Designing a minibinder against a halobacterial CBS domain protein

The target was a CBS domain containing protein from Halobacteria.

Target sequence: MIETTVETVTTPTTPTIDPETPVTEAAERLRTTEVSALVVLDSGTVVGVVTEGDIVALVAETGERPPVRAIMSTPVTTVASDATVFEAAERMRAAGVKHLPVVDDGVFLGLVSASSLAPYCSRHNVAVEWEDDPLRVDGSGTTGVTAGD

Starting binder sequence: SNLYIEIFSKLIEEKLLKLKKFLDKVKESGDEEKAEKFAKIFYDAVDLYERSLIILELVADDEKAQDELVEQVLEYFDEIFEIVEEYKKKNQ

Here is the predicted structure of the unmutated complex.
């Protein structure tokens, strides 16, 4: 049975920033693009994630305007596009995050969020797997089974 | 909330217990082929349940996401019990 993969739930147009981007610019990017997180790239390598929550936490504590590397989530945890929804959920739980950059062979592909996983938790239709099963009475070579009708 | 997850857990655990008791009856009947099929269904259902709890915790602050996940899990169990009832009907 093939489970839903991260590829299905990935947001490929997630905006990116560099580690030296001031948090005020990151906040404006979050506001104008209406995304909940930004992926931080350093020379094409994913090095962190900045969330709306990270920015709110900074503002609650200080008036300073540091670069995003000072507040971004590190070490960054990523996930491959062929990972299952459940593998992504377990990585989020283990890392204490709700967003994972999707990376295949060092190539950034997009972002997956915890909220995007919820609609895809179920497996394939159980009835499809069951259809391989004989429904025949015992005379068809099925030992110990008696057809009801 | 924690109450939401607790109610969900109790509901699904009751369904799993019911399914396990049914599987045991199929094993006792000597229907080895169907017992193997229902055993796979049971362990896949346990796996789905355990995974659903992880996601429910991750989305604890998102009622819409929680509702969508619970709906999918309940539909999955509905399909299982339709198959169980078809089996019982054919083996009366």
């Amino acid at each position: 049975m093939i489970e839903t993969t991260v590829e299905t739930v990935t947001t490929p147009t997630t905006p990116t920033i560099d580690p030296e981007t001031p948090v005020t610019e990151a906040a404006e990017r979050l506001r104008t693009t209406e995304v909940s997180a930004l992926v931080v790239l350093d020379s094409g390598t994913v090095v962190g994630v900045v969330t709306e929550g990270d920015i709110v936490a900074l503002v609650a504590e200080t008036g300073e305007r540091p670069p995003v590397r000072a507040i971004m989530s590190t070490p960054v945890t990523t996930v491959a596009s062929d990972a299952t929804v459940f593998e992504a959920a377990e990585r989020m739980r283990a890392a204490g995050v709700k967003h994972l950059p999707v990376v295949d062979d060092g190539v950034f592909l997009g972002l997956v969020s915890a909220s995007s996983l919820a609609p895809y938790c179920s497996r394939h239709n159980v009835a499809v797997e069951w259809e391989d099963d004989p429904l025949r009475v015992d005379g068809s070579g099925t030992t110990g089974v008696t057809a009801g009708d | 909330s924690n109450l939401y997850i607790e109610i969900f857990s109790k509901l699904i655990e009751e369904k799993l217990l019911k399914l396990k008791k049914f599987l045991d009856k199929v094993k006792e009947s000597g229907d080895e082929e169907k017992a193997e099929k229902f055993a796979k269904i049971f362990y896949d259902a346990v796996d789905l349940y355990e995974r659903s709890l992880i996601i429910l915790e991750l989305v604890a602050d998102d009622e819409k996401a929680q509702d969508e996940l619970v709906e999918q899990v309940l539909e999955y169990f509905d399909e299982i019990f339709e198959i169980v009832e078809e089996y019982k009907k054919k083996n009366q």

All structures and binding outcomes here were predicted by computer rather than measured.

1. The starting design served as the reference, the best design so far. The first mutant carried Ile41Leu in binder helix 2, where isoleucine lay against target Val126 and Trp130. Predicted binding after the substitution was about the same, and it was not kept. Leucine met target Val128 instead as the binder shifted, perhaps trading one hydrophobic contact for a comparable one.

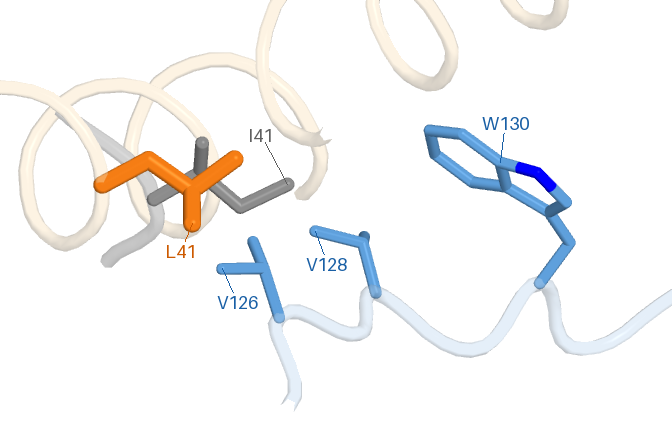
Ile41Leu, with the old side chain in gray, the new one in orange and target Val126, Val128 and Trp130 in blue. These views use one predicted model apiece and draw its polar contacts as dashes; the text goes by what most predictions agree on, which may be fewer bonds.

2. Leu58Phe replaced a helix 2 leucine that rested on target Ala89 and Met92. The modelled affinity fell far below that of the reference, so leucine stayed. The mutant could not be placed reliably on the target; a rigid aromatic ring may have been too bulky for this spot.

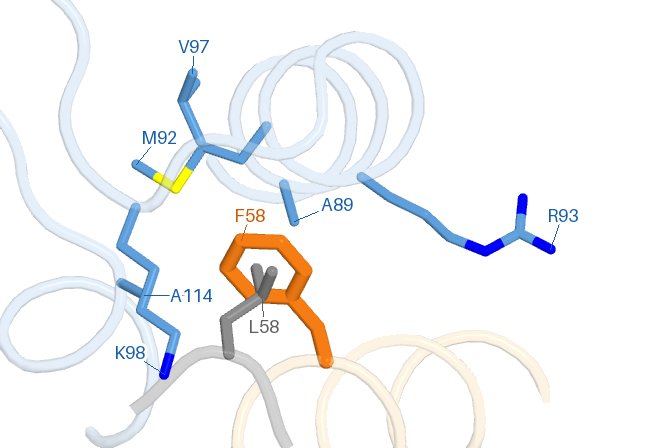
Leu58Phe beside target Ala89, Met92, Arg93 and Val97.

3. This mutant combined Glu33Tyr, at a helix 2 position without lasting target contact, and Asp61Ala, at a loop residue that grazed target Lys98. The pair was predicted to leave the binder about as potent as the reference and was dropped. In a shifted pose, Tyr33 touched target Glu131 and hydrogen-bonded to its backbone, while Ala61 made no steady contact. The effects may have been small or offsetting.

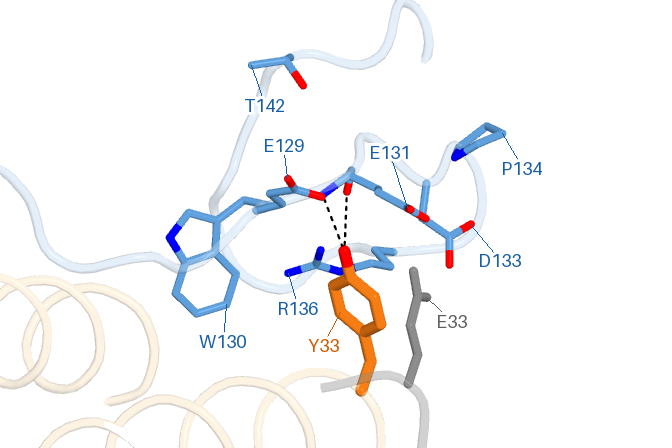
Glu33Tyr near target Trp130, Glu131 and Asp133.

4. Arg51Asn came with Asn91Arg, a helix 3 substitution outside the interface. Arg51, in helix 2, formed a salt bridge with target Glu3 and touched Phe86, but sat near the target's likewise positive Arg123. Computed binding was essentially unchanged, and neither was retained. Asn51 kept only the Phe86 contact, so relief from repulsion may have balanced the lost bridge.

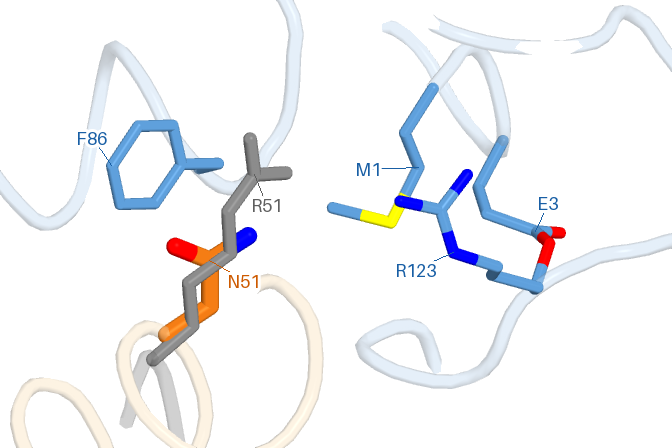
Arg51Asn with target Glu3, Phe86 and Arg123.

5. Leu48Phe enlarged a helix 2 residue that touched target Cys121. The predicted affinity roughly equalled that of the reference, which stood. The ring reached target Phe86 and Ser122 as well, but the binder moved and its Asp47 lost a salt bridge to target Arg123. Losses elsewhere possibly cancelled the extra packing.

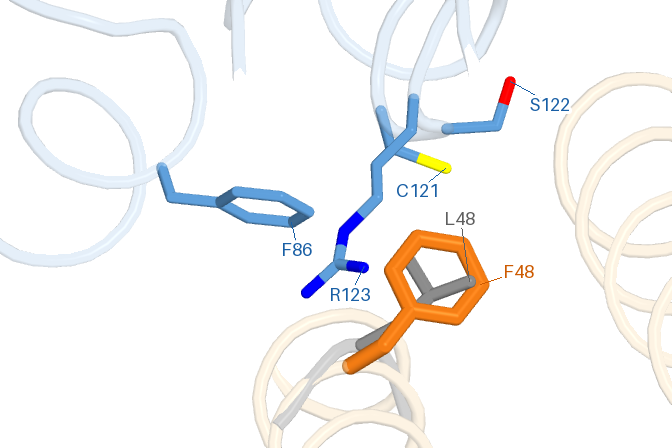
Leu48Phe among target Phe86, Cys121, Ser122 and Arg123.

6. Asp44Glu lengthened a helix 2 acid that paired with target Arg123 and lay near the target's negative Glu129. The mutant was expected to bind about as potently as the reference and was set aside. The pose shifted, Glu44 only brushed target Met1, and binder positions 44 and 47 both lost their bridges to Arg123. Those bridges seemed dispensable, though leaving Glu129 may have compensated.

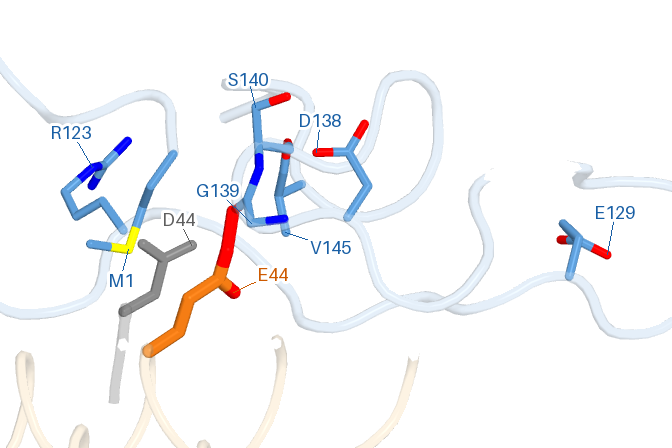
Asp44Glu with target Met1, Arg123 and Glu129.

7. Asp31Gly altered a loop residue clear of the target, and Lys37Val a helix 2 residue lying on target Trp130. Modelled binding stayed about level, and neither was carried forward. Gly31 remained out of contact, while Val37 touched both Val128 and Trp130 of the target in a shifted pose. Valine plausibly supplied the same kind of nonpolar surface as lysine's carbon chain.

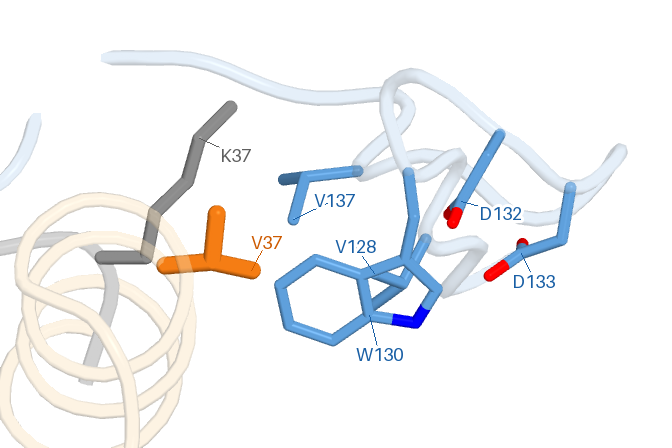
Lys37Val beside target Val128, Trp130 and Asp133.

8. In helix 3, Ile83Arg replaced a residue touching target Val126 and Trp130, and Lys90Tyr one with no regular partner. The computed affinity about matched that of the reference, so both were dropped. Arg83 hydrogen-bonded to the target's Trp130 backbone, bridged to its Asp133 and touched its Leu135, while Tyr90 stayed free. However, the binder shifted and its Lys37 and Phe38 left Trp130, which may have offset those gains.

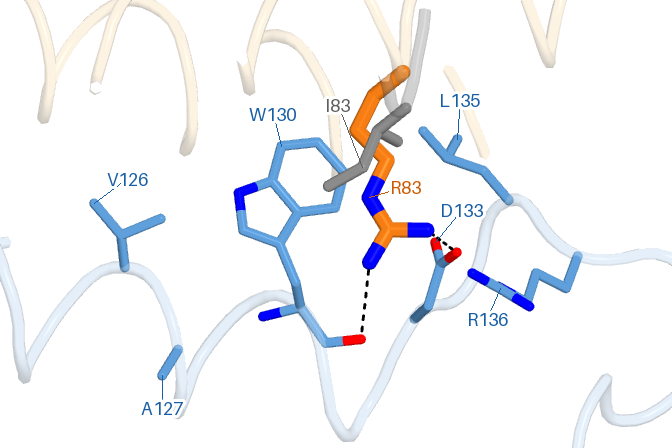
Ile83Arg with target Val126, Trp130, Asp133 and Leu135.

9. Glu33Met, at a position without steady contact, accompanied Leu69Trp in helix 3, where leucine sat against target Ala118 and Cys121. Together they were predicted to make the binder less potent than the reference and were discarded. No dependable bound structure emerged. Crowding by the large tryptophan was a likely cause, although the two substitutions were not tested separately.

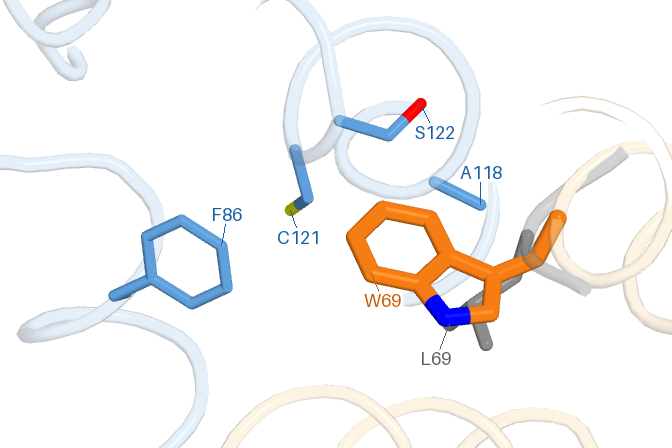
Leu69Trp near target Phe86, Ala118, Cys121 and Ser122.

10. Arg51Lys changed the arginine that contacted target Glu3 and Phe86 near Arg123, and Glu68Gln a helix 3 residue that skimmed target Pro119. Predicted binding after these substitutions was stronger, and this mutant became the reference. Lys51 kept the Glu3 bridge and Phe86 contact without the close approach to Arg123, while Gln68 still only skimmed Pro119. Binder Tyr76 also gained a contact with target His124. Reduced charge repulsion may have helped, but neither substitution could be credited alone.

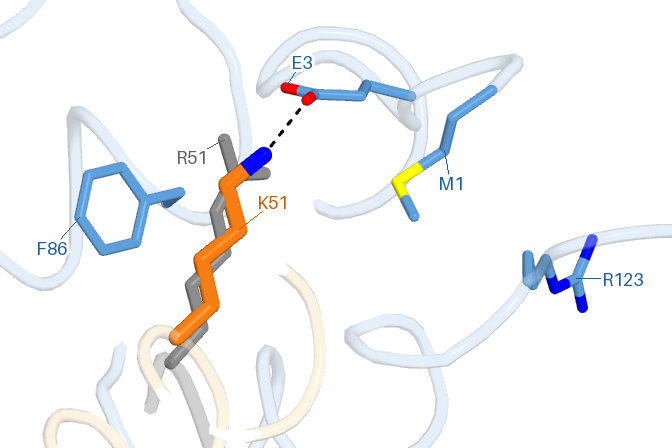
Arg51Lys with target Glu3, Phe86 and Arg123.

11. Gln72Phe replaced a helix 3 glutamine that leaned on target Pro119. The modelled affinity trailed that of the new reference by a wide margin, so glutamine remained. The mutant had no trustworthy pose to inspect. In the starting design, Gln72 had hydrogen-bonded to the target backbone here, suggesting a site better suited to a flexible polar side chain than to a ring.

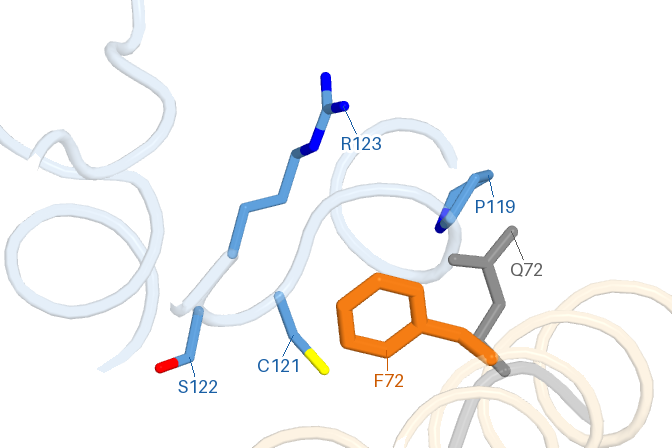
Gln72Phe beside target Pro119, Cys121 and Ser122.

12. Leu58Phe was tried on the updated reference, where leucine touched target Ala89, Met92 and Arg93. It was predicted to render the binder far less potent and was rejected again. Once more no reliable complex was obtained. The same result in two backgrounds strengthened the inference that this site had little room for a ring.

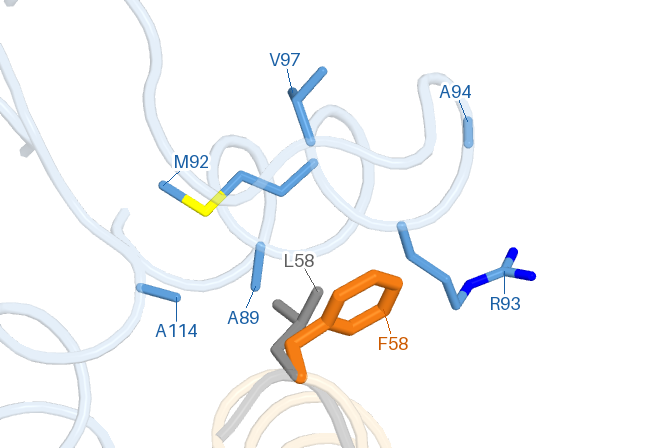
Leu58Phe, laid onto the earlier design's pose, with target Ala89, Met92 and Arg93.

13. Leu69Ala shortened the helix 3 side chain facing target Ala118 and Cys121. Computed binding was much stronger, and the mutant became the reference. Alanine kept both contacts. Elsewhere, binder Asp44 gained a backbone hydrogen bond with target Arg123, Asp47 regained its bridge to that arginine, and binder Leu48 reached target Phe86, although Lys51 lost its bridge to target Glu3. The smaller residue probably let the helices settle better against the target, consistent with the predicted decline of the mutant carrying tryptophan here.

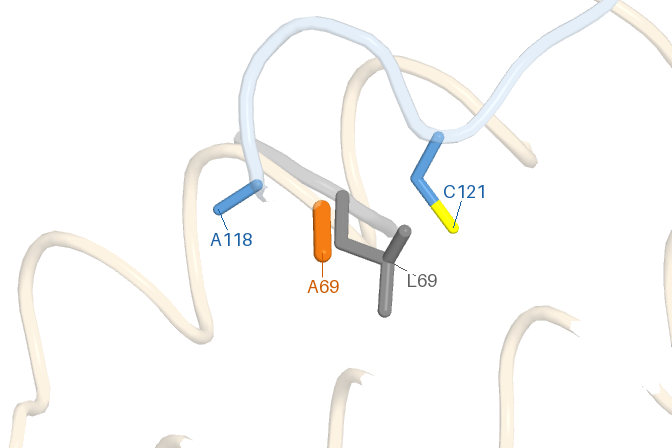
Leu69Ala facing target Ala118 and Cys121.

14. Ile41Leu was combined with Ile83Phe. Binder Ile41 now only grazed target Trp130, while Ile83 touched both that ring and target Val126. The predicted affinity was on a par with that of the reference, and neither was kept. Leu41 made no lasting contact and Phe83 retained only Trp130, suggesting that this end of the interface tolerated different shapes.

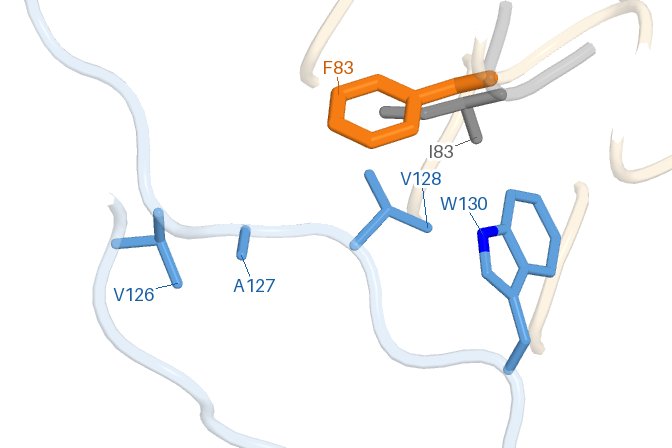
Ile83Phe with target Val126, Val128 and Trp130.

15. Phe38Gln replaced a helix 2 ring resting on target Trp130, and Glu79Arg reversed the charge of a helix 3 residue in faint contact with target Val126. The pair was predicted to leave the binder far less potent than the reference and was discarded. In a shifted pose, Gln38 touched target Pro134 and hydrogen-bonded to its backbone, Arg79 had no steady partner, and binder Lys34 and Lys37 came off Trp130. Lost aromatic packing was a plausible cause, but the charge reversal could also have contributed.

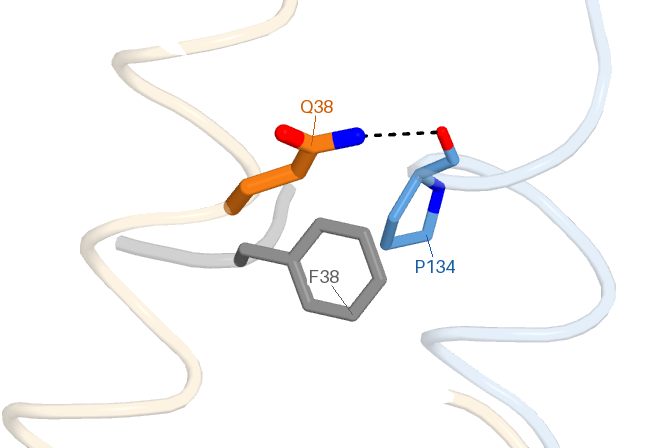
Phe38Gln, with the old binder laid onto the new pose, beside target Pro134.

The best design was mutant 13, which carried Arg51Lys, Glu68Gln and Leu69Ala. It was predicted to bind far better than the starting design, and its interface was modelled with confidence.

Final binder sequence: SNLYIEIFSKLIEEKLLKLKKFLDKVKESGDEEKAEKFAKIFYDAVDLYEKSLIILELVADDEKAQDQAVEQVLEYFDEIFEIVEEYKKKNQ

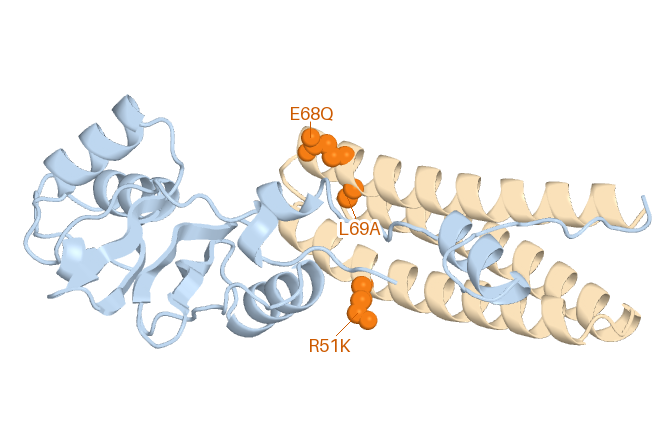
The whole final complex, with the target in pale blue, the binder in pale orange and side chains that differ from the start as orange spheres.

Overall, the predictions favored a close fit by modestly sized side chains. On binder helix 2, Leu48, Ile54, Ile55 and Leu58 covered the target surface around Phe86, Ala89 and Met92, with leucine strongly preferred to phenylalanine at 58. On helix 3, they favored a small alanine at 69 against target Ala118 and Cys121, and glutamine at 72 beside target Pro119. Lys51 and Gln68 were favored as a pair. Binder Lys34, Lys37, Phe38 and Ile83 surrounded target Trp130, and an aromatic residue at 38 looked worth keeping.

The predictions argued against bulky rings at binder positions 58 and 72, probably also at 69, and against combining Phe38Gln with Glu79Arg. Positions 37, 41, 44, 48 and 83 tolerated the substitutions tried, but new contacts there brought no predicted gain. The largest predicted improvement came from making one interface side chain smaller.